# Interface edits in a minibinder against a RidA family protein

The target was a RidA family protein from Gammaproteobacteria. Its site comprised a largely acidic helical surface and neighbouring loops.

Target sequence: MTIDRYGLVNEPGRPCMSLALATDCWMTVCATAPERVPDVADQTRQVLDILDYYLEESGVSMDDGLLTAMVWLKDITDYAAMNDVWNDWIGERSAPVRCCLQANMARPEMLVEIKLIAAR

Starting 66-residue binder: SLAEEFEAEAQRAFEAGISLEELEARFREQNRELFLSPDAKPGQATELRKAYFKIKKLVKAREAAQ

Backbone model:
Amino acid sequence: MTIDRYGLVNEPGRPCMSLALATDCWMTVCATAPERVPDVADQTRQVLDILDYYLEESGVSMDDGLLTAMVWLKDITDYAAMNDVWNDWIGERSAPVRCCLQANMARPEMLVEIKLIAAR
Amino acid sequence: SLAEEFEAEAQRAFEAGISLEELEARFREQNRELFLSPDAKPGQATELRKAYFKIKKLVKAREAAQ
């Protein structure tokens, strides 16, 4: 069994981690927005673009490969705005199981964080 | 936009008889170029994928109607 790891972070002052990894059967990725504009829709688009990159690198089926997602929002009143972007991103694909929670984020400018697990 | 250009080109390719396999290959190439672009804007990958799915439906419908 081979584990492919992507987006290694190993810098002073930051946690050591992989942004994504893939096994033979599944992959996982977690992201926040690199540009922390005060707009949850914009941040959600940035996060989803990062997820798309690693889904592509991992060979996940575009039609039905998504399995589960966890969404954290700094402010639950952003739920509808985040969902609009999410539903557009899902499009015609089979949607994953999803939870969405309000949480105190690691930095005050982080409005959304999404972790995804997908089949490969 | 990139998605509009892809859709127009893919529509012409559909009219010329493109296979599902070739359509997907063109999409994956364009998608990879977008991921490597330093000027990419948030949401462009989503729009490109939506354009691809529009044409994919047409190709699949033609194949089913044989």

All structures and outcomes were computed predictions, and none was measured. Each round edited the parent, the best design up to that point.

## Helix 3 and its salt bridges

Round 1 put arginine in place of binder Lys57, which lay against target Glu92 in a salt bridge. Predicted affinity was lower. The binder could not be placed reliably, so no contacts explained why keeping the charge was insufficient.

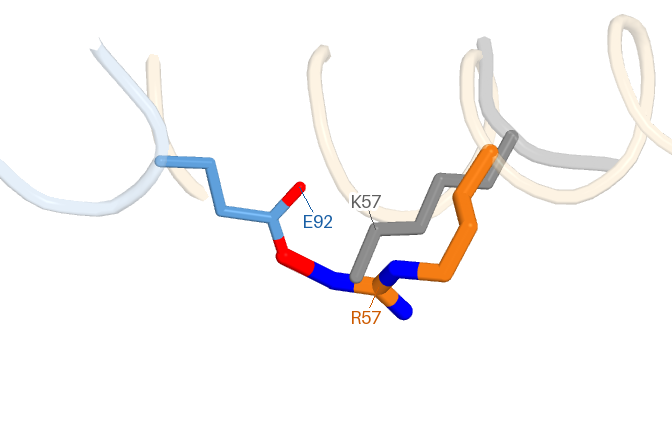
Arginine in place of Lys57 near target Glu92, with the old side chain gray, the new one orange and the target's residues blue. Each close-up shows one of several predicted models, with close polar atoms joined by dashes; the text follows the consensus of the predictions, so the two can differ.

Round 2 tried valine in place of binder Arg49, which paired with target Asp52, hydrogen-bonded to the Trp89 backbone and touched the like-charged Arg93. The edit was predicted to be damaging. No dependable pose emerged; valine probably lacked the reach and polarity for those bonds.

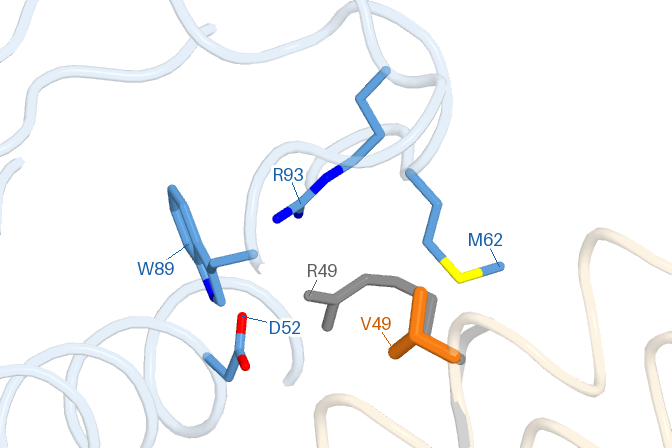
Valine in place of Arg49, laid onto the parent's pose, with target Asp52, Met62, Trp89 and Arg93.

## Helix 2 beside target Met62 and Glu56

Round 3 put aspartate in place of binder Glu24, which rested against target Met62. Predicted affinity was much higher, and the edit was carried forward. Asp24 still touched Met62. Elsewhere, binder Phe27 and Phe53 gained contact with target Glu56 and Glu92, respectively, while binder Arg49 exchanged its Trp89 hydrogen bond for a salt bridge to Glu56. The shorter side chain may have let the interface settle differently, although its own contact did not explain the gain.

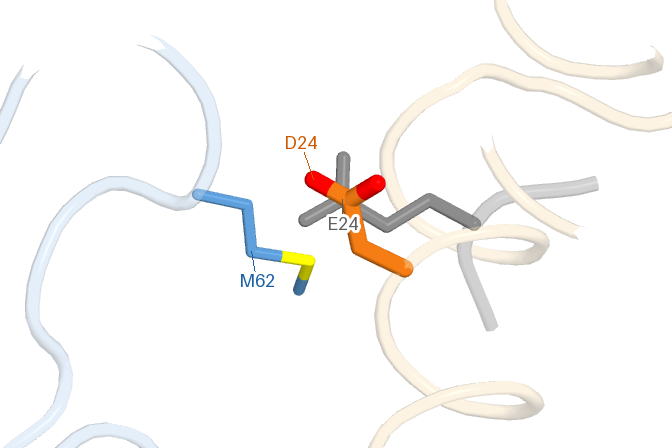
Aspartate in place of Glu24, beside target Met62.

Round 4 introduced phenylalanine in place of binder Asn31, which only grazed target Asp52, Tyr53 and Glu56. This was predicted to be highly advantageous, and the variant became the parent. Phe31 packed against Asp52 and Glu56, binder Arg32 gained a salt bridge to Glu56, and binder Phe35 met Asp52. Some contacts lapsed, including that of binder Asp24 with Met62. The ring probably filled underused space against the carbon portions of the acidic side chains.

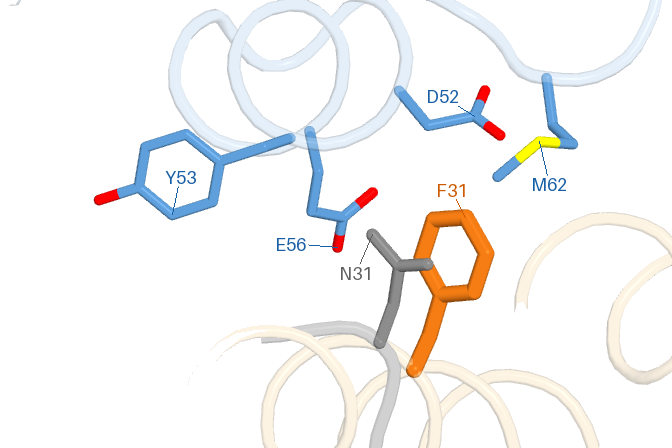
Phenylalanine in place of Asn31, with target Asp52, Tyr53, Glu56 and Met62.

Round 5 tested valine in place of binder Arg32, now packed and paired with target Glu56. The edit was predicted to impair binding severely. The binder's position became uncertain, plausibly because a short, neutral side chain could not maintain the salt bridge.

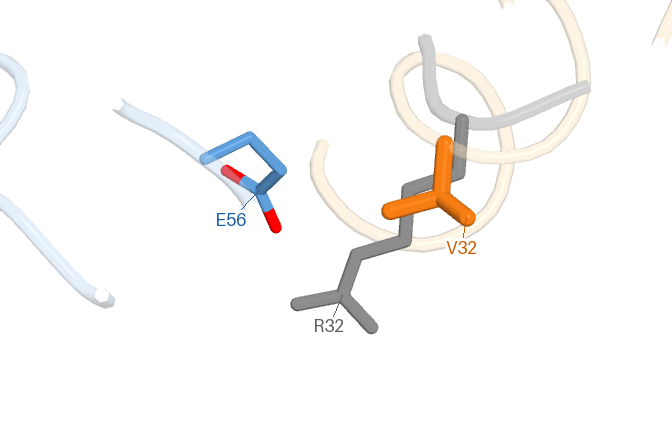
Valine in place of Arg32, near target Glu56.

## Helix 3 along target Asp88 and the loops

Round 6 put tryptophan in place of binder Arg49, which in this parent bonded to target Asp52 and the Trp89 backbone and touched Met62 and Arg93. Predicted affinity fell sharply. The binder adopted a different pose, with Trp49 against target Pro34, Ile50 and Tyr53. Aromatic bulk apparently could not replace arginine's polar anchoring.

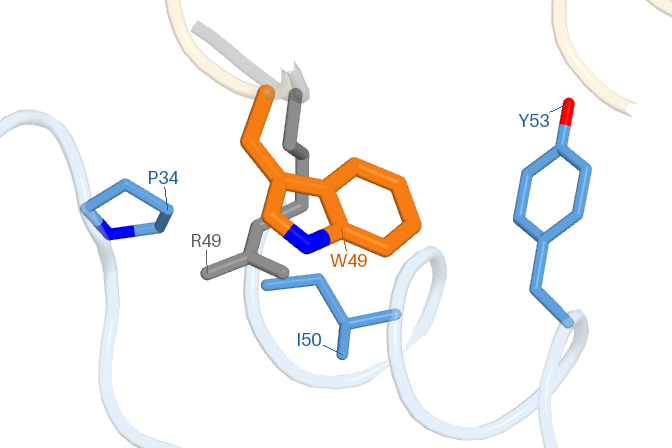
Tryptophan in place of Arg49, with the parent laid onto the new pose beside target Pro34, Ile50 and Tyr53.

Round 7 tried arginine in place of binder Lys50, which leaned on target Asp88 and formed a salt bridge with it. This was predicted to be very damaging. No reliable arrangement was found, leaving the cause unclear, although arginine's broader tip may have fitted poorly.

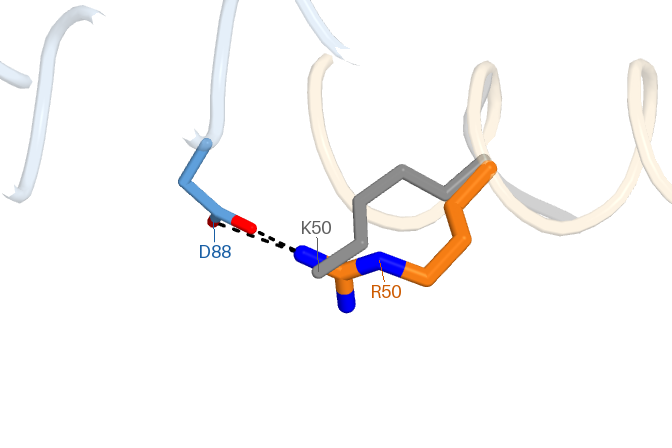
Arginine in place of Lys50, near target Asp88.

Round 8 introduced asparagine in place of binder Lys56, the salt-bridge partner of target Asp63. Predicted affinity was far lower. Asn56 made no lasting target contact, and binder Arg32 switched from target Glu56 to Glu57. New packing by binder Arg28 and Phe31 apparently did not offset the lost charge pair.

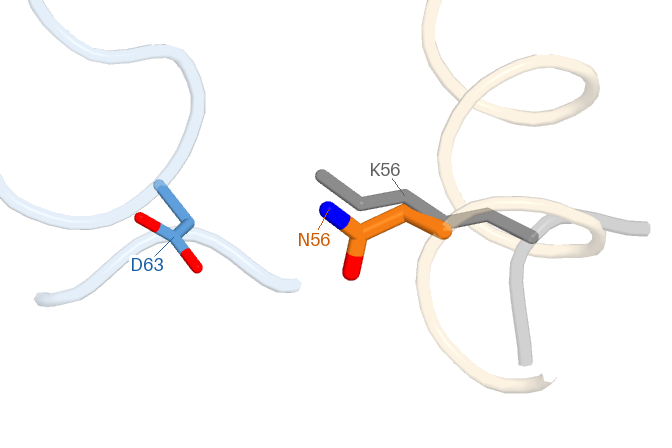
Asparagine in place of Lys56, near target Asp63.

Round 9 tested glutamine in place of binder Lys57, still paired with target Glu92. The edit was predicted to impair binding. The neutral Gln57 only brushed Glu92. Together with round 1, this suggested that both the charge and the shape of lysine mattered.

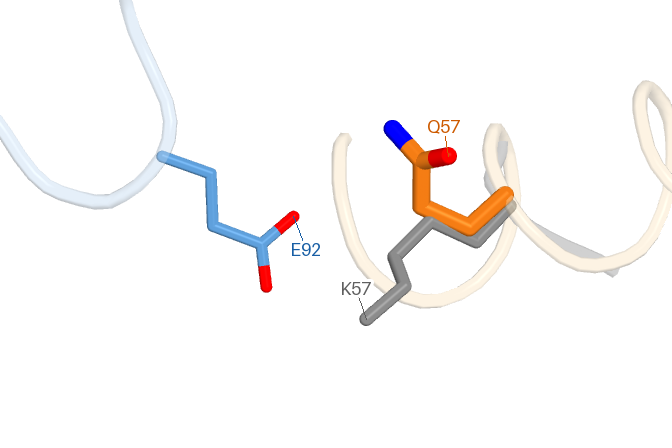
Glutamine in place of Lys57, near target Glu92.

Round 10 put methionine in place of binder Phe53, which sat against the target loop residues Met62, Asp63 and Arg93. A large drop in affinity was predicted. Met53 scarcely reached Asp63 and Arg93, and binder Thr46 lost contact with target Asp88. A flexible chain probably covered the loops less well than a flat ring.

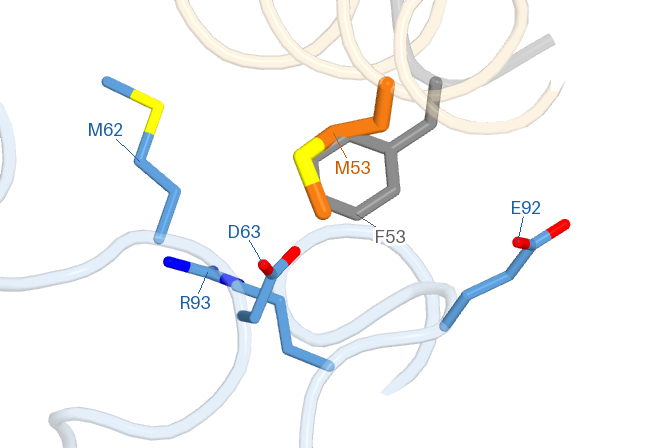
Methionine in place of Phe53, with target Met62, Asp63, Glu92 and Arg93.

Round 11 tried glutamine in place of binder Phe53, at the same loop contacts. Predicted affinity was again much lower. The complex had no well-defined pose. Neither a polar nor a nonpolar flexible chain had matched the ring, suggesting a need for its broad surface.

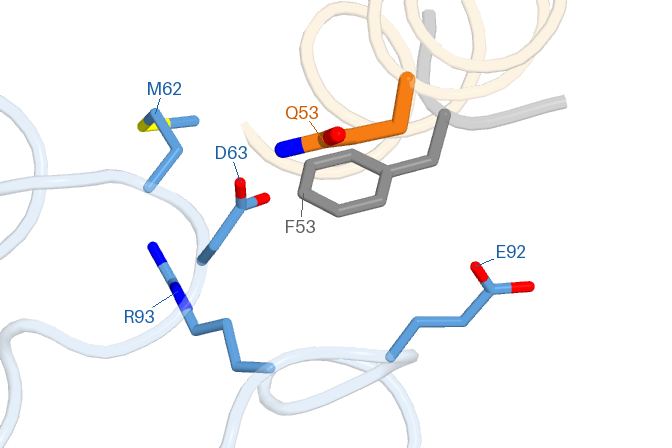
Glutamine in place of Phe53, with target Met62, Asp63, Glu92 and Arg93.

Round 12 introduced isoleucine in place of binder Arg49, the link to target Asp52, Met62, Trp89 and Arg93. The edit was predicted to be strongly damaging. The binder moved to another pose, where Ile49 touched target Ile50. As with valine and tryptophan, the likely cause was the loss of arginine's long, charged, hydrogen-bonding side chain.

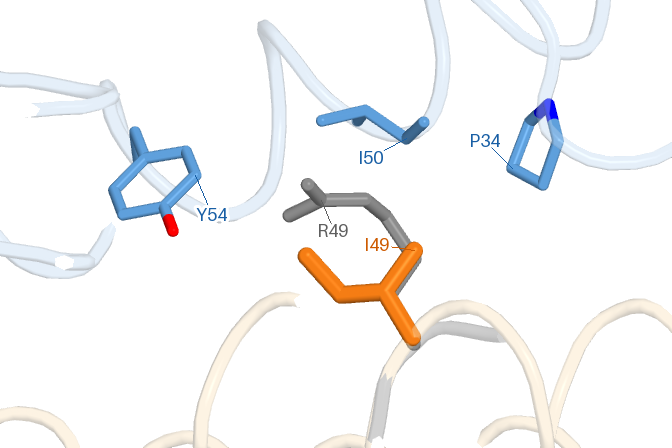
Isoleucine in place of Arg49, with the parent laid onto the new pose beside target Pro34, Ile50 and Tyr54.

## The binder loop

Round 13 put serine in place of binder Pro42, which nestled against target Arg45 and Gln46. Predicted affinity dropped steeply. Ser42 instead hydrogen-bonded to target Asp49, and binder Thr46 lost contact with target Trp89. The new bond probably did not repay the loss of proline's packing and backbone rigidity.

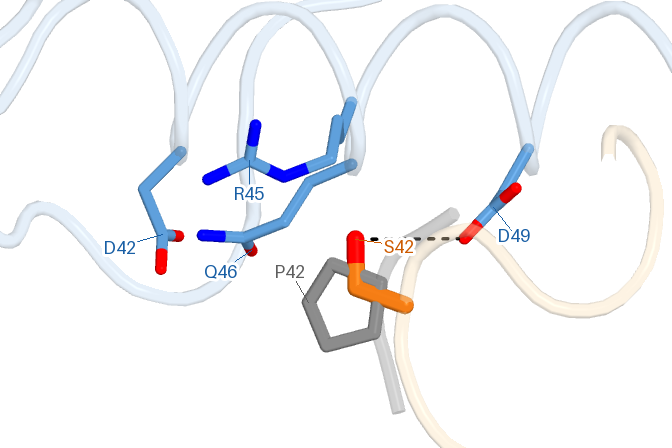
Serine in place of Pro42, with target Asp42, Arg45, Gln46 and Asp49.

## Helix 2 over target Asp52 and Tyr53

Round 14 tested histidine in place of binder Phe31, which lay across target Asp52 and Glu56. This was predicted to impair binding greatly. His31 kept both contacts, but among other rearrangements, binder Arg32 left Glu56 for target Glu57 and binder Phe35 lost Asp52. The smaller, more polar ring may have supported its neighbours less well.

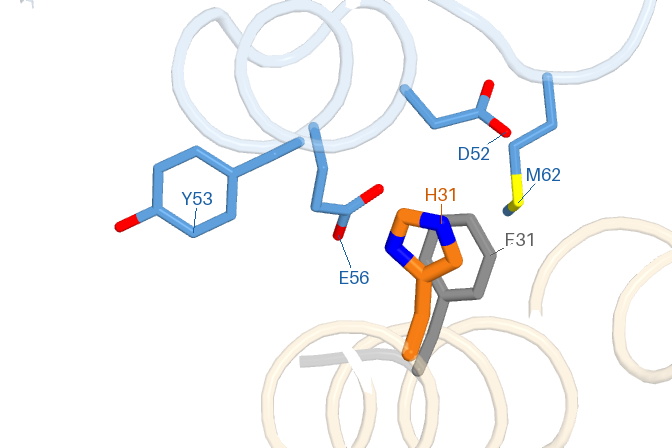
Histidine in place of Phe31, with target Asp52, Tyr53, Glu56 and Met62.

Round 15 tried isoleucine in place of binder Phe35, which covered target Asp52 and Tyr53. Predicted affinity was lower. Ile35 touched target Glu56 instead, binder Leu36 took up contact with Tyr53, and binder Pro42 and Thr46 lost target Arg45 and Trp89, respectively. This repacking seemed to compensate only partly for the missing ring.

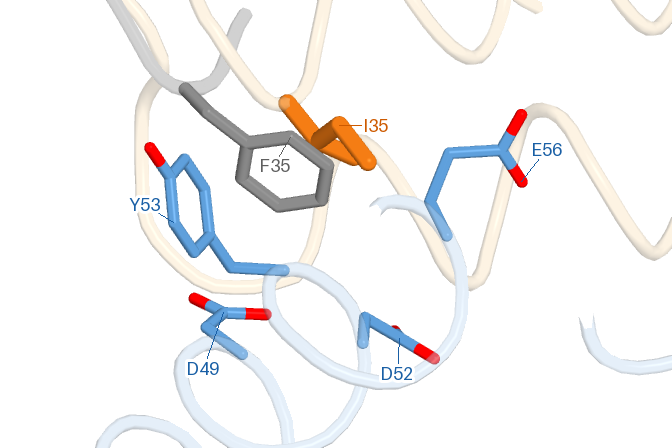
Isoleucine in place of Phe35, with target Asp49, Asp52, Tyr53 and Glu56.

Round 16 put arginine in place of binder Phe31, whose ring contacted target Asp52 and Glu56. The edit was predicted to be severely damaging, and no trustworthy pose remained. Alongside asparagine and histidine, this suggested that the position suited a nonpolar ring despite its acidic surroundings.

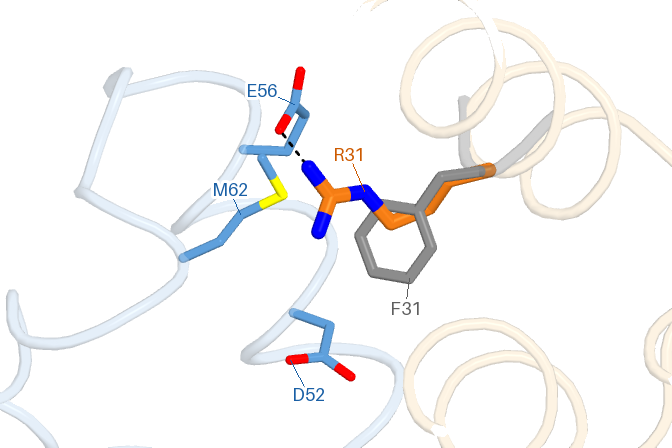
Arginine in place of Phe31, with target Asp52, Glu56 and Met62.

## The whole interface

The best design carried aspartate in place of Glu24 and phenylalanine in place of Asn31. Its predicted affinity was far higher than that of the starting binder, and its interface was modelled with confidence.

Final sequence: SLAEEFEAEAQRAFEAGISLEELDARFREQFRELFLSPDAKPGQATELRKAYFKIKKLVKAREAAQ

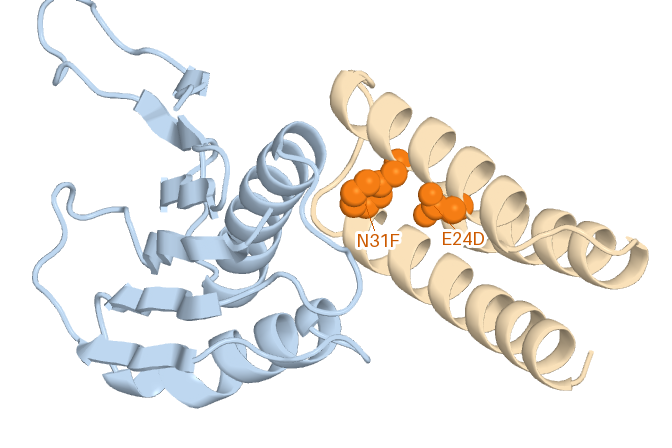
The final complex, with the target pale blue, the binder pale orange and the edited side chains Asp24 and Phe31 as orange spheres.

The predictions favored a binder with aromatic packing surrounded by specific salt bridges. Phenylalanine was preferred at binder positions 31 and 35, over the target helix bearing Asp52, Tyr53 and Glu56, and at position 53, against the target loops. Proline suited binder position 42, and aspartate was preferred to glutamate at position 24, although it ended without a steady target contact.

Among charged residues, the predictions favored binder Arg49 reaching target Asp52 and the Trp89 backbone, binder Arg32 facing target Glu56, and binder lysines 50, 56 and 57 facing target Asp88, Asp63 and Glu92, respectively. They argued against removing these charges, exchanging lysine for arginine at 50 or 57, giving up the rings or the proline, and placing a positive charge at 31 merely because acidic residues lay nearby.